# Changing a minibinder against a transposase, round by round

Target, a transposase or possibly one domain of it: MAMNGVGCRGNSPHYGRWPQHDFTSLKKLRPQSVTSRIQPGSDVIVCAEMDEQWGYVGAKSRQRWLFYAYDSLRKTVVAHVFGERTMATLGRLMSLLSPFDVVIWMTDGWPLYESRLKGKLHVISKRYTQRIERHNLNLRQHLARLGRKSLSFSKSVELHDKVIGHYLNIKHYQ

Starting binder, 65 residues: DEEFFESLRRLLEDAESGKMTRAEIAREAARILRKALSSGFDADDRRFQEALEEFLAKLEKLFSQ

Co-folded model of the target and the binder:
């Protein structure tokens, strides 16, 4: 039986608290978009790395980007959003990050990062590029263990976002 | 400013000695970096960025223990 895209019923072992039931159970997920492991106001994020991961819903022409910030010292994703690869999507991520005490912002050289991070300590670094490749690999490896071969989980935007968000909740936010 | 580079070096020595908690290291790093910015350090300066990258790499090693 196929569900919207690559379902949770692959032959891989179940990791964490993935729903193992029907499509309706997957739709009941309400994953948070911000970590609970870092306390705004008391914890300092010395270095936050930001990046975007390409994805799609249904057809590859229907792009759905994952934007996220990663605390490199705690090895914890701080927050994420989904959307088009635009300033508006990055702005939503920055709004989620605003309560946190971030000292260094680290990204690739995409001009929208430079524009949005004016006035902040912003570093564009080769070391950053290598870290992003490691993050991407770990996410893809985890999805493969769950029987998912790509970031595109389903043909539904809602399920795509909820499945990836649930993974981030289990691995990073809770 | 040479004070900045010396402050980072002293922090790393104190952190490597095991006398600091992770929270203390993070707060002291923030203080040093913010002081440098308020004193007019150019964030795009190559020497500054190289020192920052080395500092972060060493801190990541300490935080992995």

The binder's second and third helices lie across target strands and loops bearing Val46, Cys47, Leu73, Val103, Ile104 and Leu121, beside a target helix carrying Arg127 and Arg131. All structures and outcomes here are computed, and none has been tested experimentally. Each round changes the baseline, the best design so far.

## Round 1: R34E and L56F

Q: What happens with R34E in helix 2 and L56F in helix 3?

A: The calculation strongly disfavors the pair, and no reliable pose emerges. Binder Arg34 had paired with target Asp101, and Leu56 had rested on target Cys47 and Ile104. Charge repulsion, crowding or both could be responsible.

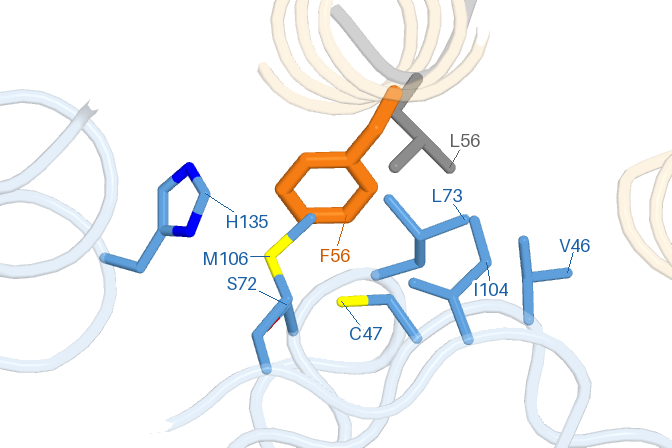
L56F near target Cys47 and Ile104, with the old side chain gray, the new one orange and target residues blue. Throughout, dashed lines are the polar contacts of just the one model drawn; the discussion ignores those that don't recur across predictions.

## Round 2: A26R

Q: How does A26R in helix 2 fare?

A: It is predicted to improve binding and becomes the baseline. Alanine only grazed target Val44 and Val46, whereas arginine lies against Val46 and Arg74. Its long side chain apparently adds enough packing to outweigh the neighboring positive charge.

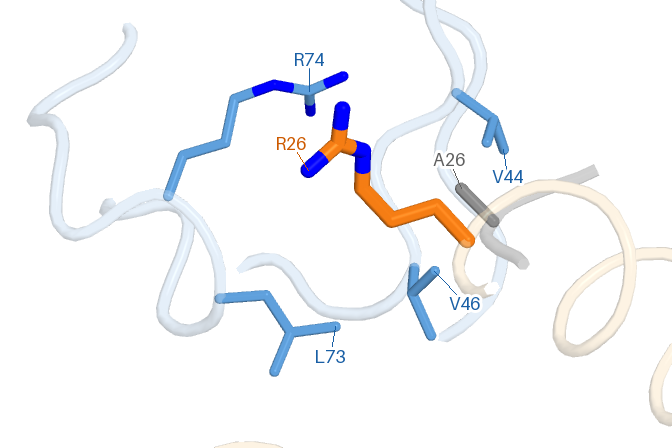
A26R with target Val44, Val46 and Arg74.

## Round 3: E53Q

Q: What does E53Q in helix 3 do?

A: Predicted binding is essentially unchanged, and the baseline stays. Glutamate hydrogen-bonded to target Ser125, while glutamine leans on target Val123. That bond and the negative charge both seem dispensable.

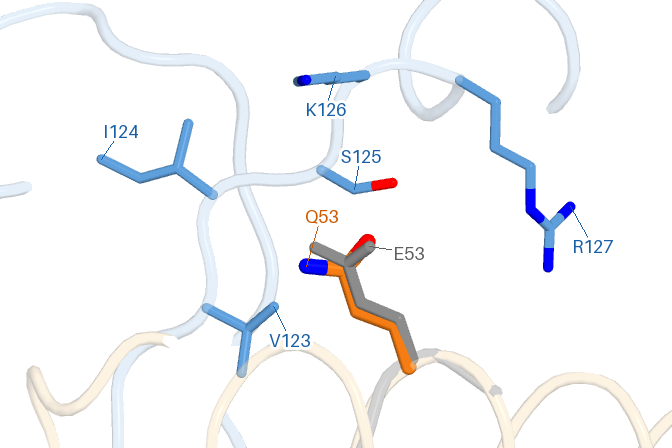
E53Q with target Val123 and Ser125.

## Round 4: A29F and A43E

Q: What follows from A29F in helix 2 with A43E in a loop?

A: This is a poorer predicted binder and is set aside. Phe29 touches target Val46, as alanine did, and Glu43 settles against target Leu121, previously only brushed. Binder Arg34 loses a hydrogen bond to the target's Val102 backbone. Burying charge against leucine may be costly, but neither change is isolated.

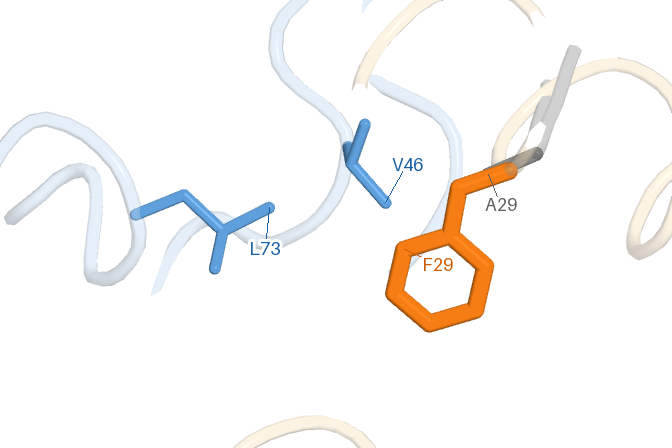
A29F with target Val46 and Leu73.

## Round 5: R26K and R27E

Q: How do R26K and R27E in helix 2 compare?

A: The pair is computed to be unfavorable and is dropped. Lys26 keeps target Val46 but loses arginine's packing on Arg74 while remaining near its charge, a possible cause. Position 27 only skims target Val44, before and after.

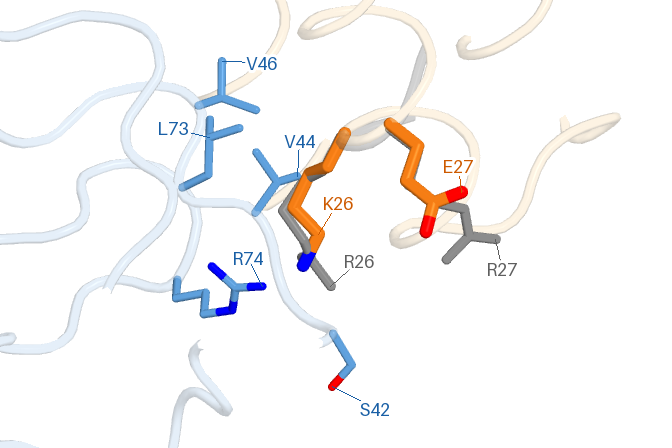
R26K and R27E with target Val44, Val46 and Arg74.

## Round 6: A29I

Q: What comes of A29I in helix 2?

A: The calculation has no clear preference, so alanine stays. Isoleucine meets the same target Val46, and binder Arg34 loses its bond to the target's Val102 backbone. The added bulk brings no evident benefit.

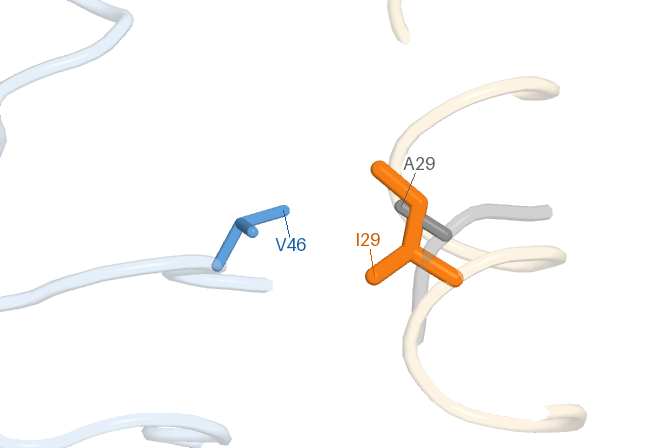
A29I with target Val46.

## Round 7: E53V and A57I

Q: What do E53V and A57I in helix 3 bring?

A: The design is predicted to bind better, and both changes join the baseline. Val53 gives up the hydrogen bond to target Ser125 but nestles against Ser125 and Arg127. Ile57 covers target Arg127, Tyr128 and Arg131, where alanine scarcely reached Arg127.

Binder Leu56 also gains target Tyr128, and Glu60 trades its bond to Ser72 for contacts with Lys75 and Ile132, while Phe48 leaves Leu121. Nonpolar side chains plausibly suit the tyrosine ring and arginine stems, though the credit cannot be divided.

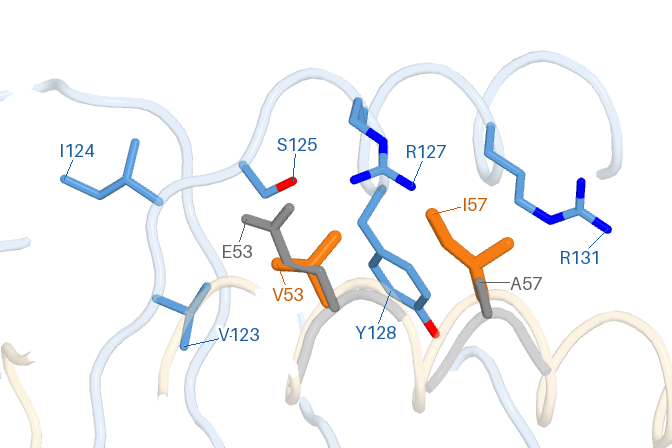
E53V and A57I with target Ser125, Arg127, Tyr128 and Arg131.

## Round 8: A29R and E60Y

Q: What about A29R in helix 2 with E60Y in helix 3?

A: Binding is predicted to be much worse, and neither is kept. Arg29 swaps target Val46 for a hydrogen bond to the Val102 backbone. Tyr60 gives up salt bridges to target Lys75 and Arg131, bonding to Ser72 and touching Leu73, Ile132 and His135. The binder shifts, and its Arg26 loses its packing, perhaps because the larger side chains do not fit.

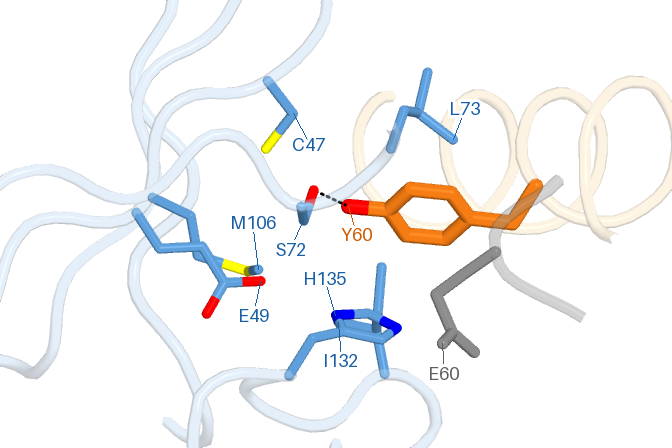
E60Y with target Ser72, Leu73, Ile132 and His135.

## Round 9: R34Q and L56I

Q: How does R34Q in helix 2 fare alongside L56I in helix 3?

A: The calculation disfavors them, leaving the baseline intact. Gln34 loses the salt bridge to target Asp101 and finds no lasting partner. Ile56 retains leucine's contacts and adds target Met106, but binder Val53 and Ile57 each shed some packing. The missing charge or the altered branching could be to blame.

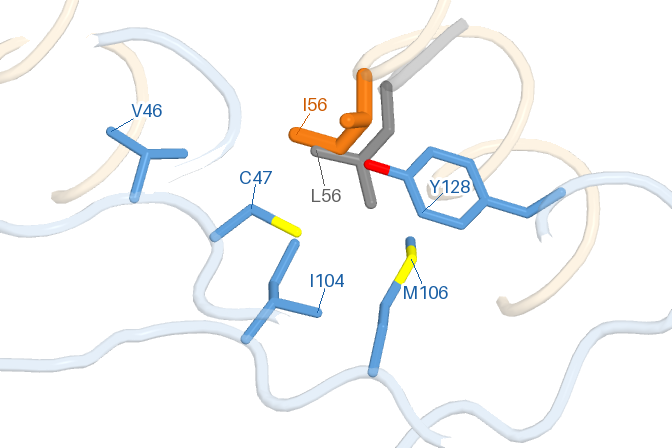
L56I with target Cys47, Ile104, Met106 and Tyr128.

## Round 10: A23R

Q: What is the effect of A23R in helix 2?

A: Predicted binding holds about level, and the change is not adopted. Neither side chain consistently reaches the target, which probably explains this, although binder Arg27 gains a hydrogen bond to the target's Ser42 backbone.

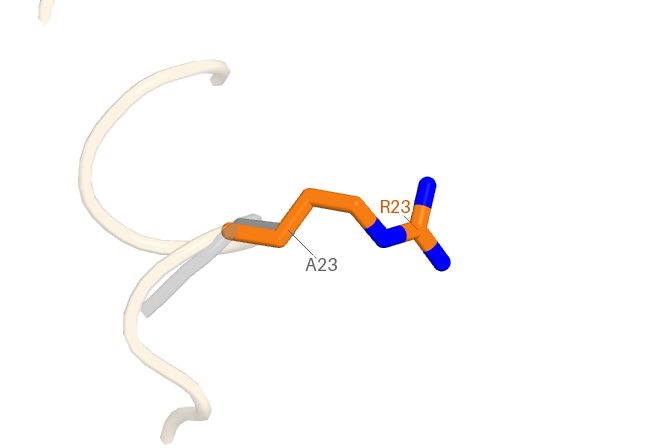
A23R, with no target residue near enough to draw.

## Round 11: E60I

Q: Where does E60I in helix 3 lead?

A: It is computed to be roughly neutral, so glutamate remains. Isoleucine exchanges the salt bridges to target Lys75 and Arg131, and contact with Ile132, for packing on Ser72 and His135. Neighboring contacts rearrange too, so new packing may offset the lost charge pairs.

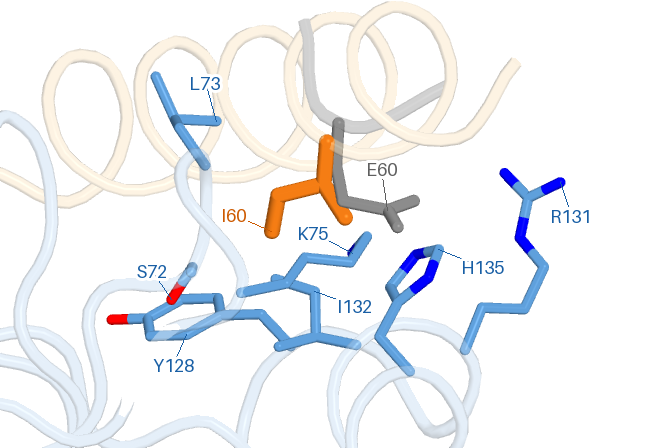
E60I with target Ser72, Lys75, Arg131 and His135.

## Round 12: K61Y

Q: How does K61Y in helix 3 turn out?

A: It is neither favored nor disfavored and is not retained. Tyrosine rests on target Arg131, as lysine did, without the like charge. That repulsion seems to cost little.

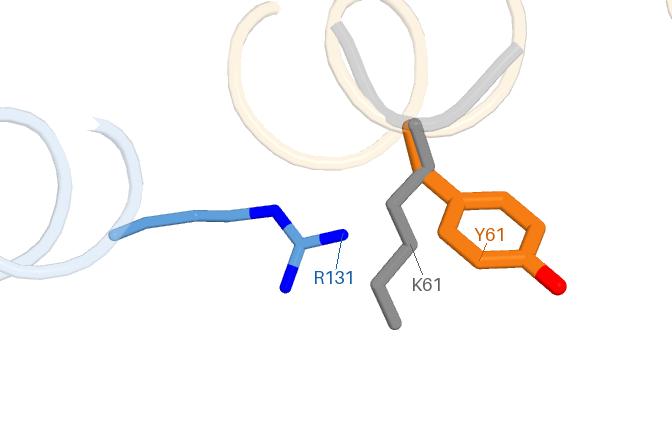
K61Y with target Arg131.

## Round 13: R34I and L56K

Q: What results from R34I in helix 2 and L56K in helix 3?

A: This is a far poorer predicted binder, with no dependable pose, and is discarded. Ile34 cannot form arginine's salt bridge with target Asp101. Lys56 brings charge to where leucine met target Cys47, Ile104 and Tyr128. Either could undermine the fit.

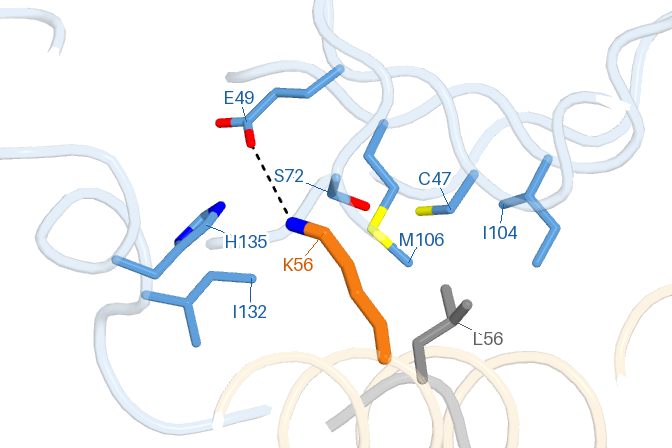
L56K with target Cys47, Ile104 and Met106.

## Round 14: A29G

Q: What does A29G in helix 2 do?

A: The prediction hardly moves, and the baseline stands. Glycine loses alanine's contact with target Val46, suggesting that this contact contributes little.

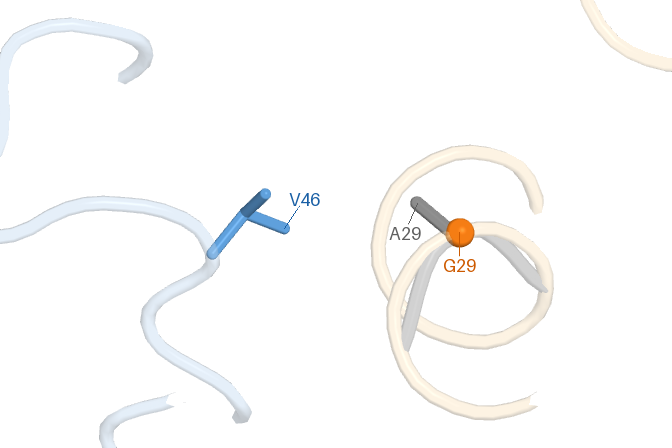
A29G with target Val46.

## Round 15: L59R

Q: How does L59R in helix 3 perform?

A: It is predicted to impair binding severely and is dropped. Leucine sat against target Leu73, but arginine makes no stable contact. The pose moves, and binder Gln49 loses its hydrogen bond to the target's His122 backbone. This spot appears to need a nonpolar partner, and nearby target Lys75 may repel arginine.

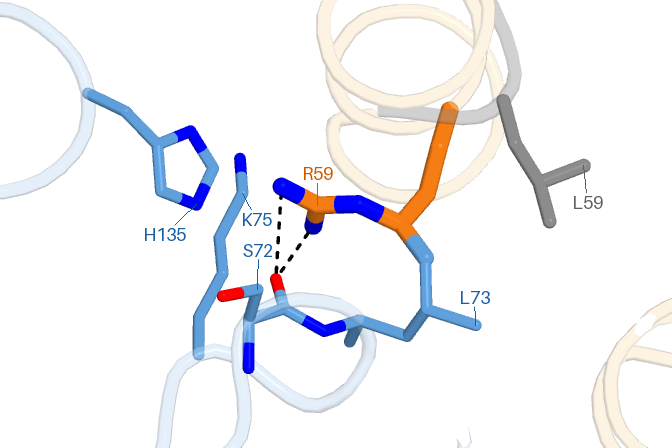
L59R with target Leu73 and Lys75.

## Round 16: L33Y and L56I

Q: What happens when L33Y in helix 2 accompanies L56I in helix 3?

A: The pair is computed to be highly unfavorable and is not carried forward. Tyr33 keeps target Val103 and Ile104 and adds Leu121, which binder Leu52 loses. Ile56 keeps target Cys47 and Ile104 but exchanges Tyr128 for Met106. Tyrosine may crowd this hydrophobic patch, though L56I was never tried alone.

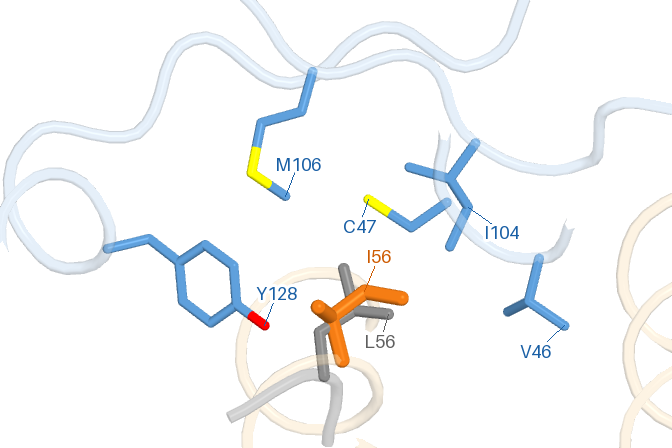
L56I with target Cys47, Ile104, Met106 and Tyr128.

## Round 17: R26V and L59M

Q: How do R26V in helix 2 and L59M in helix 3 fare?

A: They are predicted to bind worse, so the baseline holds. Val26 touches target Val44 and Val46 but no longer Arg74, while Met59 preserves contact with target Leu73. Losing Arg74 packing echoes round 5, although methionine may also contribute.

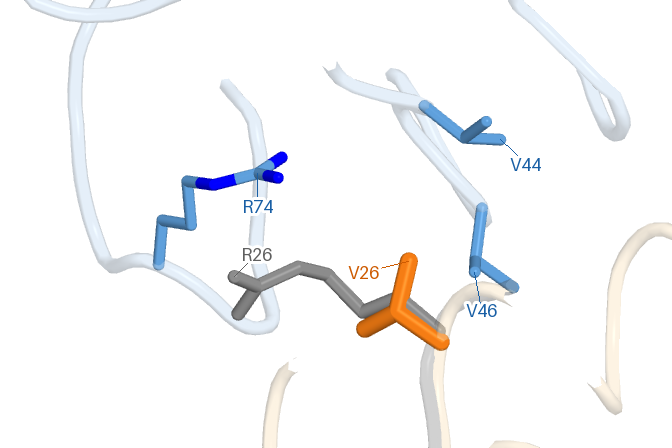
R26V with target Val44, Val46 and Arg74.

## The final design

The best design, from round 7, carries A26R, E53V and A57I: DEEFFESLRRLLEDAESGKMTRAEIRREAARILRKALSSGFDADDRRFQEALVEFLIKLEKLFSQ

It is a far better predicted binder than the start, and its interface is modelled with confidence.

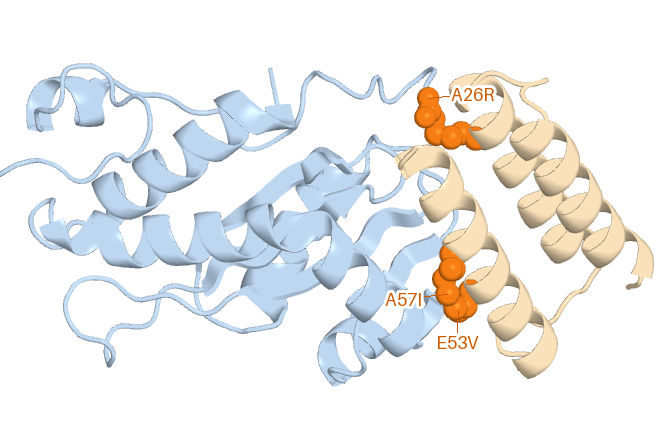
The final complex, with the target pale blue, the binder pale orange and the changed side chains as orange spheres.

## What this target wants

The predictions favor a hydrophobic core, with binder Leu33, Leu37, Leu52 and Leu56 over target Cys47, Val103, Ile104 and Leu121, and binder Leu59 and Phe63 on target Leu73. They also favor arginine at binder position 26, reaching target Val46 and Arg74, and branched nonpolar residues at 53 and 57, taken together, along target Ser125, Arg127, Tyr128 and Arg131.

Binder positions 23, 29, 60 and 61 tolerate the single changes tried, without predicted gain. The clearest thing to avoid is arginine at 59. The calculation also disfavors every design that replaces Leu56, breaks the Arg34 salt bridge to target Asp101, or puts an aromatic ring at 29 or 33, though each of those came with a second change.